The target is a medium-chain acyl-[acyl-carrier-protein] hydrolase from Pseudomonadota.

Target sequence: MREAPCHRLDSLLADIESALPSLLDRPYAFFGHSMGATVAFELTRRLQAAGLPAPRHLFLSGRSAPQLPSRRAPIHALPHVEFIDTLRKFSGTPAEVLAHEELMEMMVPIMRVDFEALETWHYEPGAPFDIPVSVFGGLADEAVPMENLDAWASCTSARFKRHMFPGGHFFIQQHYPAMLNIVARALEDY

Starting nanobody, numbered sequentially along the chain: EVQLVESGGGLVQPGGSLTLSCAASGFSISGYAMAWYRQAPGKKRELVAYINAGSDAMYMKSVKGRFTISRDNAKNSVYLQMNSLRAEDTAVYYCAALDLVRERMYWGQGTLVTVSS

Here is the predicted structure of the unmutated complex.
């Protein structure tokens, strides 16, 4: 059940909360790409604060560490035309959506909510997780340089590893078999 | 003011049963996930059972099949039925109300369960 879109990350977390019983039933890990990495980080923080079972590993892809300042101005409240023009410049929107003007118009309200959630989310400094973190990045992703991925190391007191792949922000589409191998090897000891 | 009050703890023999109750006042549990945690001497507090607002439940492996969490939103209460109790179940049991979205948590003061011959 969902009211009109909430303007914050809280709406995304509420949707996840209904599935928590099945998630918490056994050992698990989170994998998040781009905005999904921010969601995975924040959910882990809240699970730990509540004393609920935490993930055994965080796999965070294509996202700068949360303590770093944003590189761009918020876009979620831009007028319709400007919002769409901005999305066409982003490499984060699937090419199939960008190519279909009718689908783009249907997706705009959903994408505004997602960007608002991310853009209004406030990073709260805190103690590092005692949870291993693996980060993934594209060598040509100018929005997420290697040093911004390395900054995730301060979010954990456990093992930290960085993996870089050729490509831009959507490097995952070309390299997911190698990434799955890395994930599988990281989880073998659980 | 906001309170969670546990009751039903006590001394029980191995293999016995107890029902823990948790009554909430000052707020409605209907908007919260509810959970039971326990803390044995010298150990960290650990989750025992969790029930979301929609009544879907989850259990730690060590208690699954023996414990049942339930909620009665009309009575503003949550329960833990504990069967086939073992010595390792000895702990102080805490009721908690959890709202991960708003980062709001309420805790009870705890009730002692001792499983001993």

Every structure and binding outcome here comes from computation, and none has been measured.

## Tyr59Val and Leu100Ser

The binder's Tyr59, in CDR2, only grazes target Asp25. Its Leu100, in CDR3, rests against target Arg46 and Leu52 and makes a backbone hydrogen bond to that arginine. If only improvements are worth making, does Tyr59Val with Leu100Ser qualify?

It doesn't: predicted binding falls sharply, and the starting design remains the current lead. No reliable bound structure emerges. Losing the leucine's nonpolar bulk is a plausible cause, but the two mutations cannot be separated.

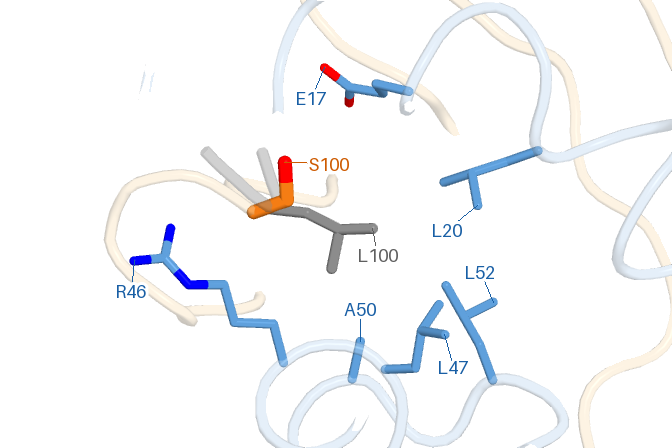
Leu100Ser is overlaid on the starting pose, with the old side chain gray, the new one orange, and target residues, including Glu17, Arg46 and Leu52, blue. Here and below, any dashes link polar atoms that lie close in one sampled model; the text goes by what most predictions agree on, which may be fewer bonds.

## Asp99Arg

The binder's Asp99, in CDR3, sits near another negative charge, target Glu17. Does Asp99Arg enhance predicted affinity over the current lead?

Yes, and the mutation is carried forward. Arg99 forms a salt bridge with Glu17, which also gains packing and a backbone hydrogen bond from binder Leu100. Relief of charge repulsion probably outweighs the packing lost elsewhere, at target Asp25 and Leu52.

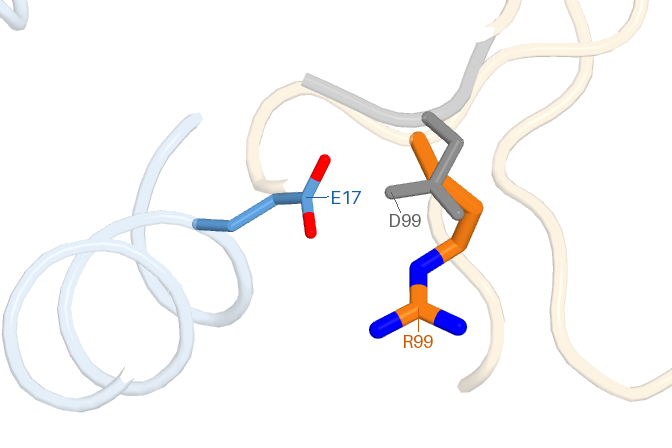
Asp99Arg is shown beside target Glu17.

## Val101Ser

In CDR3, the binder's Val101 touches target Asp10 and Ala14, while its backbone hydrogen-bonds to Arg46. Is Val101Ser expected to bind better, worse or equally well?

Better, so it becomes the current lead. Ser101 lies against target Leu13 and Ala14, keeps the bond to Arg46 and adds a backbone bond to Glu17. Binder Leu100 also reaches target Leu47. A smaller, polar side chain may let the loop settle against this partly acidic surface.

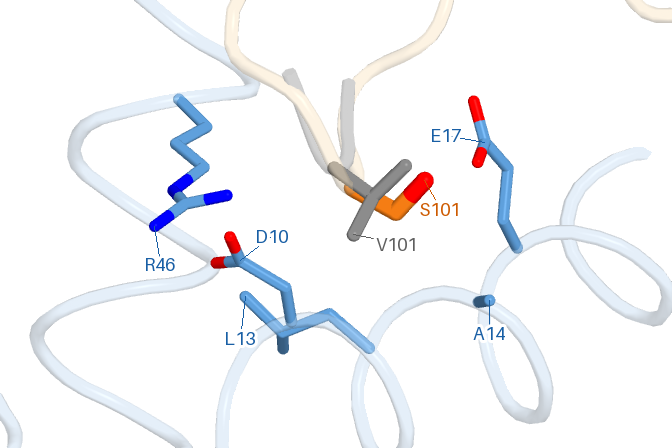
Val101Ser appears with target Asp10, Leu13, Ala14, Glu17 and Arg46.

## Leu100Glu

The binder's Leu100 now nestles among target Glu17, Arg46, Leu47 and Leu52, with backbone hydrogen bonds to the first two. Does Leu100Glu earn a place on a budget reserved for improvements?

No, predicted binding drops steeply, and leucine stays. The mutant has no dependable placement on the target. Although glutamate could in principle pair with Arg46, its charge is probably unwelcome beside Glu17 and the nonpolar leucines.

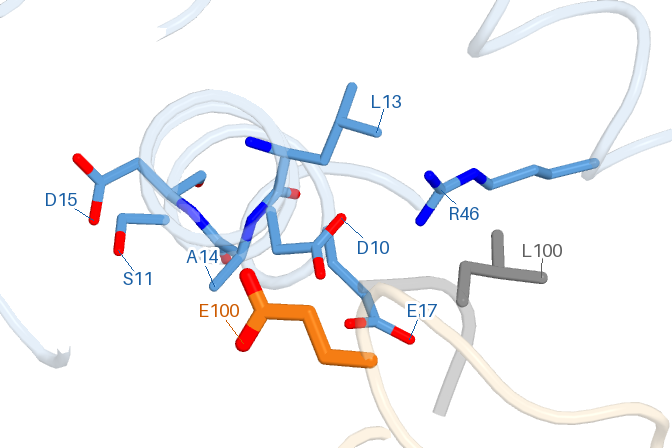
Leu100Glu is overlaid on the earlier pose, near target residues including Leu13, Glu17 and Arg46.

## Asn52Met and Arg99Lys

The binder's Asn52, in CDR2, hydrogen-bonds to the backbone of target Ser18 and touches Pro21. Its Arg99 only brushes target Glu17 in the current lead's model. Do Asn52Met and Arg99Lys together enhance affinity?

No, predicted affinity is diminished, and neither is kept. Met52 contacts target Glu17 and Pro21 but loses the hydrogen bond, while Lys99 hardly reaches Glu17. That lost bond may matter more than the contacts gained elsewhere, though this pair alone cannot show it.

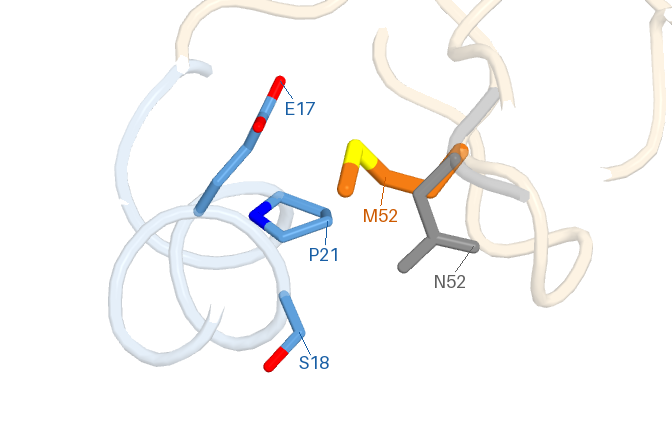
Asn52Met is shown with target Glu17, Ser18 and Pro21.

## Glu103Ala

The binder's Glu103, in CDR3, forms salt bridges with target Arg45 and Arg46 but also lies near the target's acidic Glu42 and Glu124. Is Glu103Ala a better, worse or equivalent binder?

It is predicted to be equivalent, and the current lead stands. Ala103 still touches Arg46, while binder Leu100 loses contact with target Leu52. Removing the charge takes away both attraction and repulsion, which may roughly cancel.

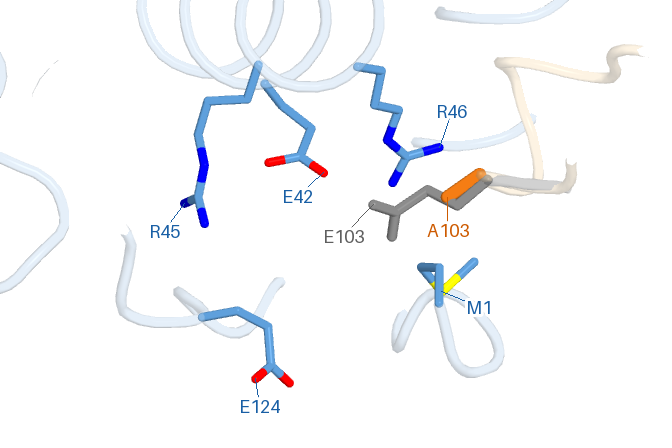
Glu103Ala appears among target residues including Glu42, Arg45, Arg46 and Glu124.

## Asn52Met

Asn52Met alone replaces the binder asparagine that bonds to target Ser18 and leans on Pro21. With room only for mutants that improve binding, does this one make the cut?

It doesn't: computed binding is far weaker, so Asn52 stays. No trustworthy complex is obtained. Methionine cannot reproduce the amide's hydrogen bond, a likely weakness of both mutants carrying it. The contacts do not explain why the loss is milder alongside Arg99Lys.

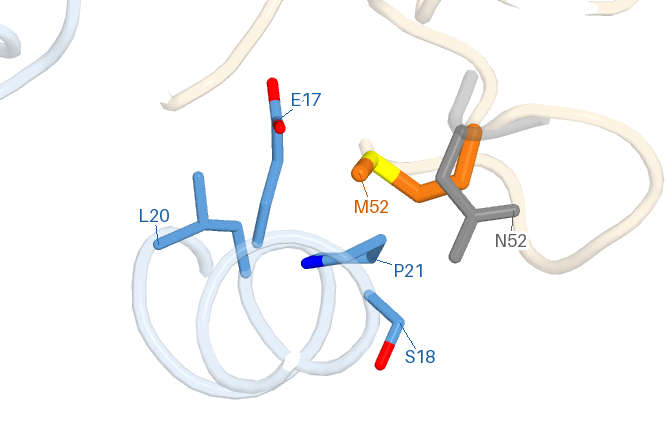
Asn52Met is overlaid on the earlier pose beside target Glu17, Ser18, Leu20 and Pro21.

## Tyr50Ile and Arg99His

The binder's Tyr50, in CDR2, covers target Leu20, Pro21 and Leu52, while its Arg99 skims target Glu17. Does combining Tyr50Ile with Arg99His raise affinity above the current lead's?

No, modelled affinity goes down, and both are set aside. His99 hydrogen-bonds to Glu17, but Ile50 scarcely reaches target Leu24 and Leu52. Binder Leu47 also loses target Pro53, and binder Leu100 loses Leu52. Isoleucine may be too small to replace the ring on this nonpolar patch, although neither mutation is tested alone.

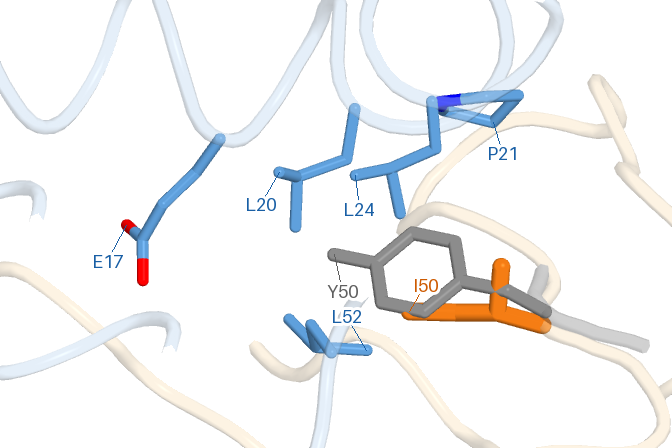
Tyr50Ile is shown with target Glu17, Leu20, Pro21, Leu24 and Leu52.

## Leu100Ile and Met105Tyr

In CDR3, the binder's Leu100 contacts target Glu17, Arg46, Leu47 and Leu52, and its Met105 touches target Ala50. How does Leu100Ile with Met105Tyr compare: better, worse or equivalent?

It is a better binder by prediction and becomes the current lead. Ile100 keeps the packing and backbone bonds with Glu17 and Arg46 but leaves the leucines. Tyr105 spreads over target Ala49 and Ala50 and hydrogen-bonds to the Arg46 backbone. Binder Leu98 gains contact with Ala50, and binder Ser101 adds a bond to Glu17. A broad ring plausibly suits the alanine surface, but the credit belongs to the pair.

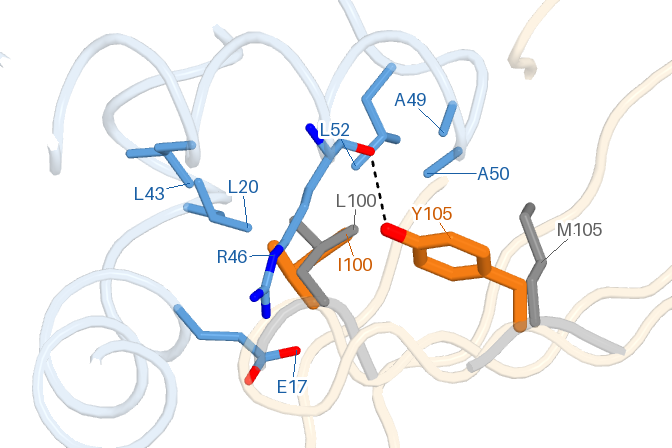
Leu100Ile and Met105Tyr appear with target residues including Glu17, Arg46, Ala49 and Ala50.

## Tyr50Lys and Ser101Asp

The binder's Tyr50 lies on target Leu20, Pro21 and Leu52. Its Ser101 touches target Leu13 and Ala14 and bonds to Glu17 and Arg46. Would Tyr50Lys with Ser101Asp qualify for a budget limited to stronger binders?

It wouldn't: predicted binding is much poorer, and neither is retained. The model finds no convincing arrangement. Lysine brings charge to a nonpolar patch and aspartate puts an acid near Glu17, so either or both could be responsible.

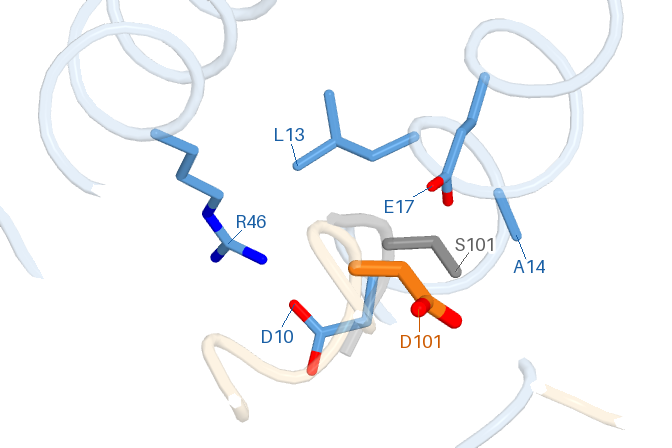
Ser101Asp is shown with target Asp10, Leu13, Ala14, Glu17 and Arg46.

## Ile100Tyr

The binder's Ile100 fits against target Glu17 and Arg46, and its backbone bonds to both. Does Ile100Tyr show enhanced affinity?

No, computed affinity is greatly diminished, and isoleucine stays. There is no reliable structure to inspect, but the larger ring may crowd the site and disturb those backbone bonds. Together with the serine and glutamate mutants, this suggests a preference for a medium-sized aliphatic side chain.

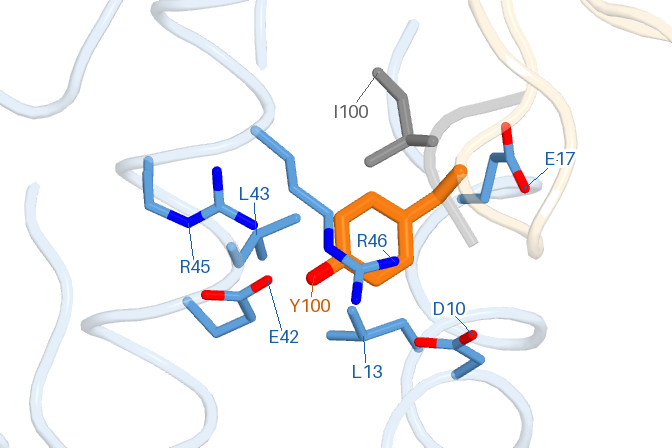
Ile100Tyr is overlaid on the earlier pose among target residues including Leu13, Glu17, Leu43 and Arg46.

## Asp56Lys

The binder's Asp56, in CDR2, rests against target Pro21. Does reversing its charge with Asp56Lys leave binding better, worse or equivalent?

Predicted binding is equivalent, so Asp56 remains. Lys56 keeps the proline contact and adds a hydrogen bond to target Ser22. That bond may gain little over the bonds to water it would replace.

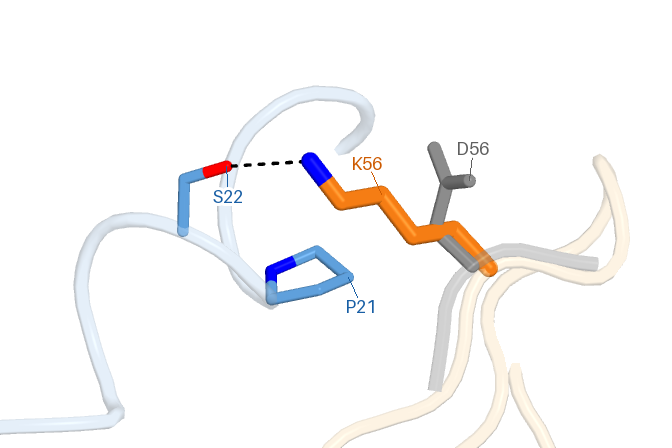
Asp56Lys appears beside target Pro21 and Ser22.

## Met58Val and Glu103Ala

The binder's Met58, in CDR2, touches target Pro21 and Leu24, and its Glu103 pairs with target Arg45 and Arg46 near Glu42. If only gains count, does Met58Val with Glu103Ala qualify?

It doesn't: predicted binding is flat, and the current lead is unchanged. Val58 keeps both contacts and adds target Asp25, while binder Met60 reaches Leu24 and Asp25. Ala103 gives up the salt bridges but escapes Glu42. Both positions appear tolerant, in keeping with Glu103Ala alone.

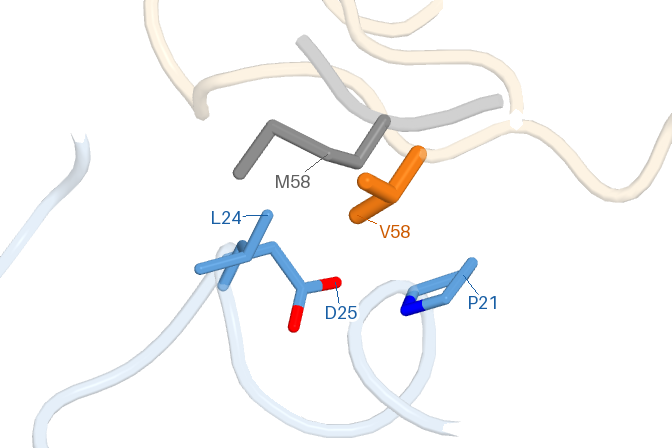
Met58Val is shown with target Pro21, Leu24 and Asp25.

## Met58Ile

Met58Ile puts a branched side chain where the binder's methionine meets target Pro21 and Leu24. Is affinity enhanced over the current lead?

No, it is predicted to be comparable, and methionine stays. Ile58 touches the same residues, and binder Ile100 picks up target Leu52. Several nonpolar side chains seem able to cover this spot.

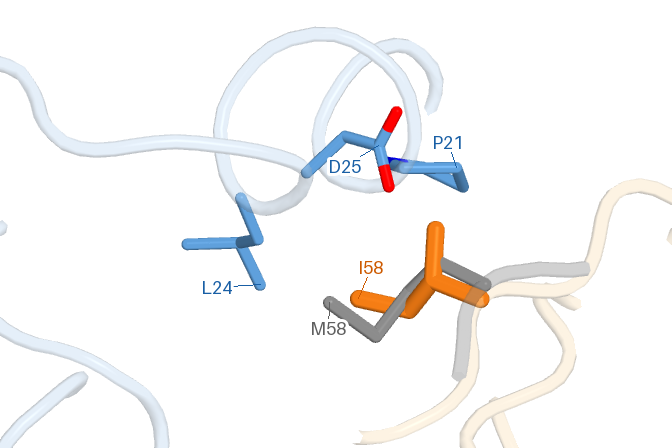
Met58Ile appears with target Pro21, Leu24 and Asp25.

## Ala57Glu

The binder's Ala57, in CDR2, makes only glancing contact with target Pro21. Is Ala57Glu better, worse or equivalent?

It is equivalent in computed binding and is not adopted. Glu57 is just as peripheral, probably leaving its charge in solvent.

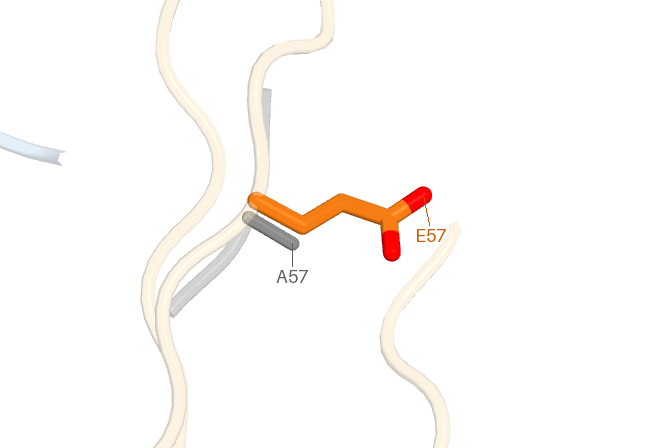
Ala57Glu is shown with no target residue near enough to draw.

## Tyr105Phe

The binder's Tyr105 covers target Ala49 and Ala50 and hydrogen-bonds to the Arg46 backbone. Does Tyr105Phe, which removes the hydroxyl, improve binding enough to be worth making?

It doesn't: expected binding holds level, and tyrosine stays. Phe105 loses the hydrogen bond but keeps both alanine contacts, suggesting that the ring matters more than the hydroxyl.

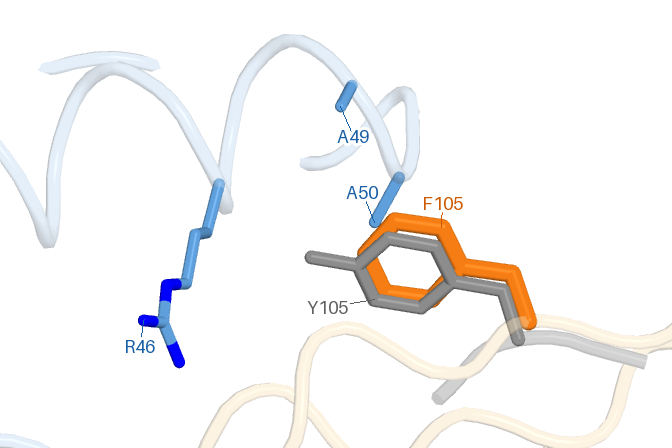
Tyr105Phe is shown with target Arg46, Ala49 and Ala50.

## What the predictions favor

The best design carries Asp99Arg, Leu100Ile, Val101Ser and Met105Tyr. It is predicted to bind far better than the start, with moderate confidence in the modelled interface.

Final sequence: EVQLVESGGGLVQPGGSLTLSCAASGFSISGYAMAWYRQAPGKKRELVAYINAGSDAMYMKSVKGRFTISRDNAKNSVYLQMNSLRAEDTAVYYCAALRISRERYYWGQGTLVTVSS

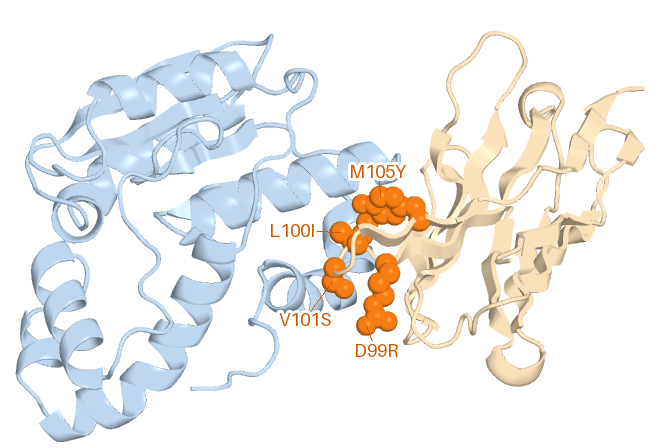
The final complex shows the target in pale blue and the binder in pale orange, with side chains that differ from the start as orange spheres.

The predictions favor a CDR3 whose backbone grips target Glu17 and Arg46. On the binder, that goes with leucine or isoleucine at 100, a small neutral serine at 101, and arginine rather than aspartate at 99. Since the Arg99 salt bridge does not persist, avoiding repulsion may be its main benefit. At 105, either tyrosine or phenylalanine suits target Ala49 and Ala50.

In CDR2, the favored residues are an aromatic Tyr50 over target Leu20, Pro21 and Leu52, and Asn52 bonding to the target's Ser18 backbone. The binder's framework adds contacts untested by mutation: Tyr37 with target Ala50 and Gly51, Leu47 with target Leu52 and Pro53, and Lys64 with target Asp25.

Binder positions 56, 57, 58 and 103 tolerate the mutations tried without improving. The predictions argue against glutamate or tyrosine at 100 and methionine at 52. Less certainly, because the evidence comes from paired mutations, they also discourage serine at 100, an acid at 101 and losing the ring at 50.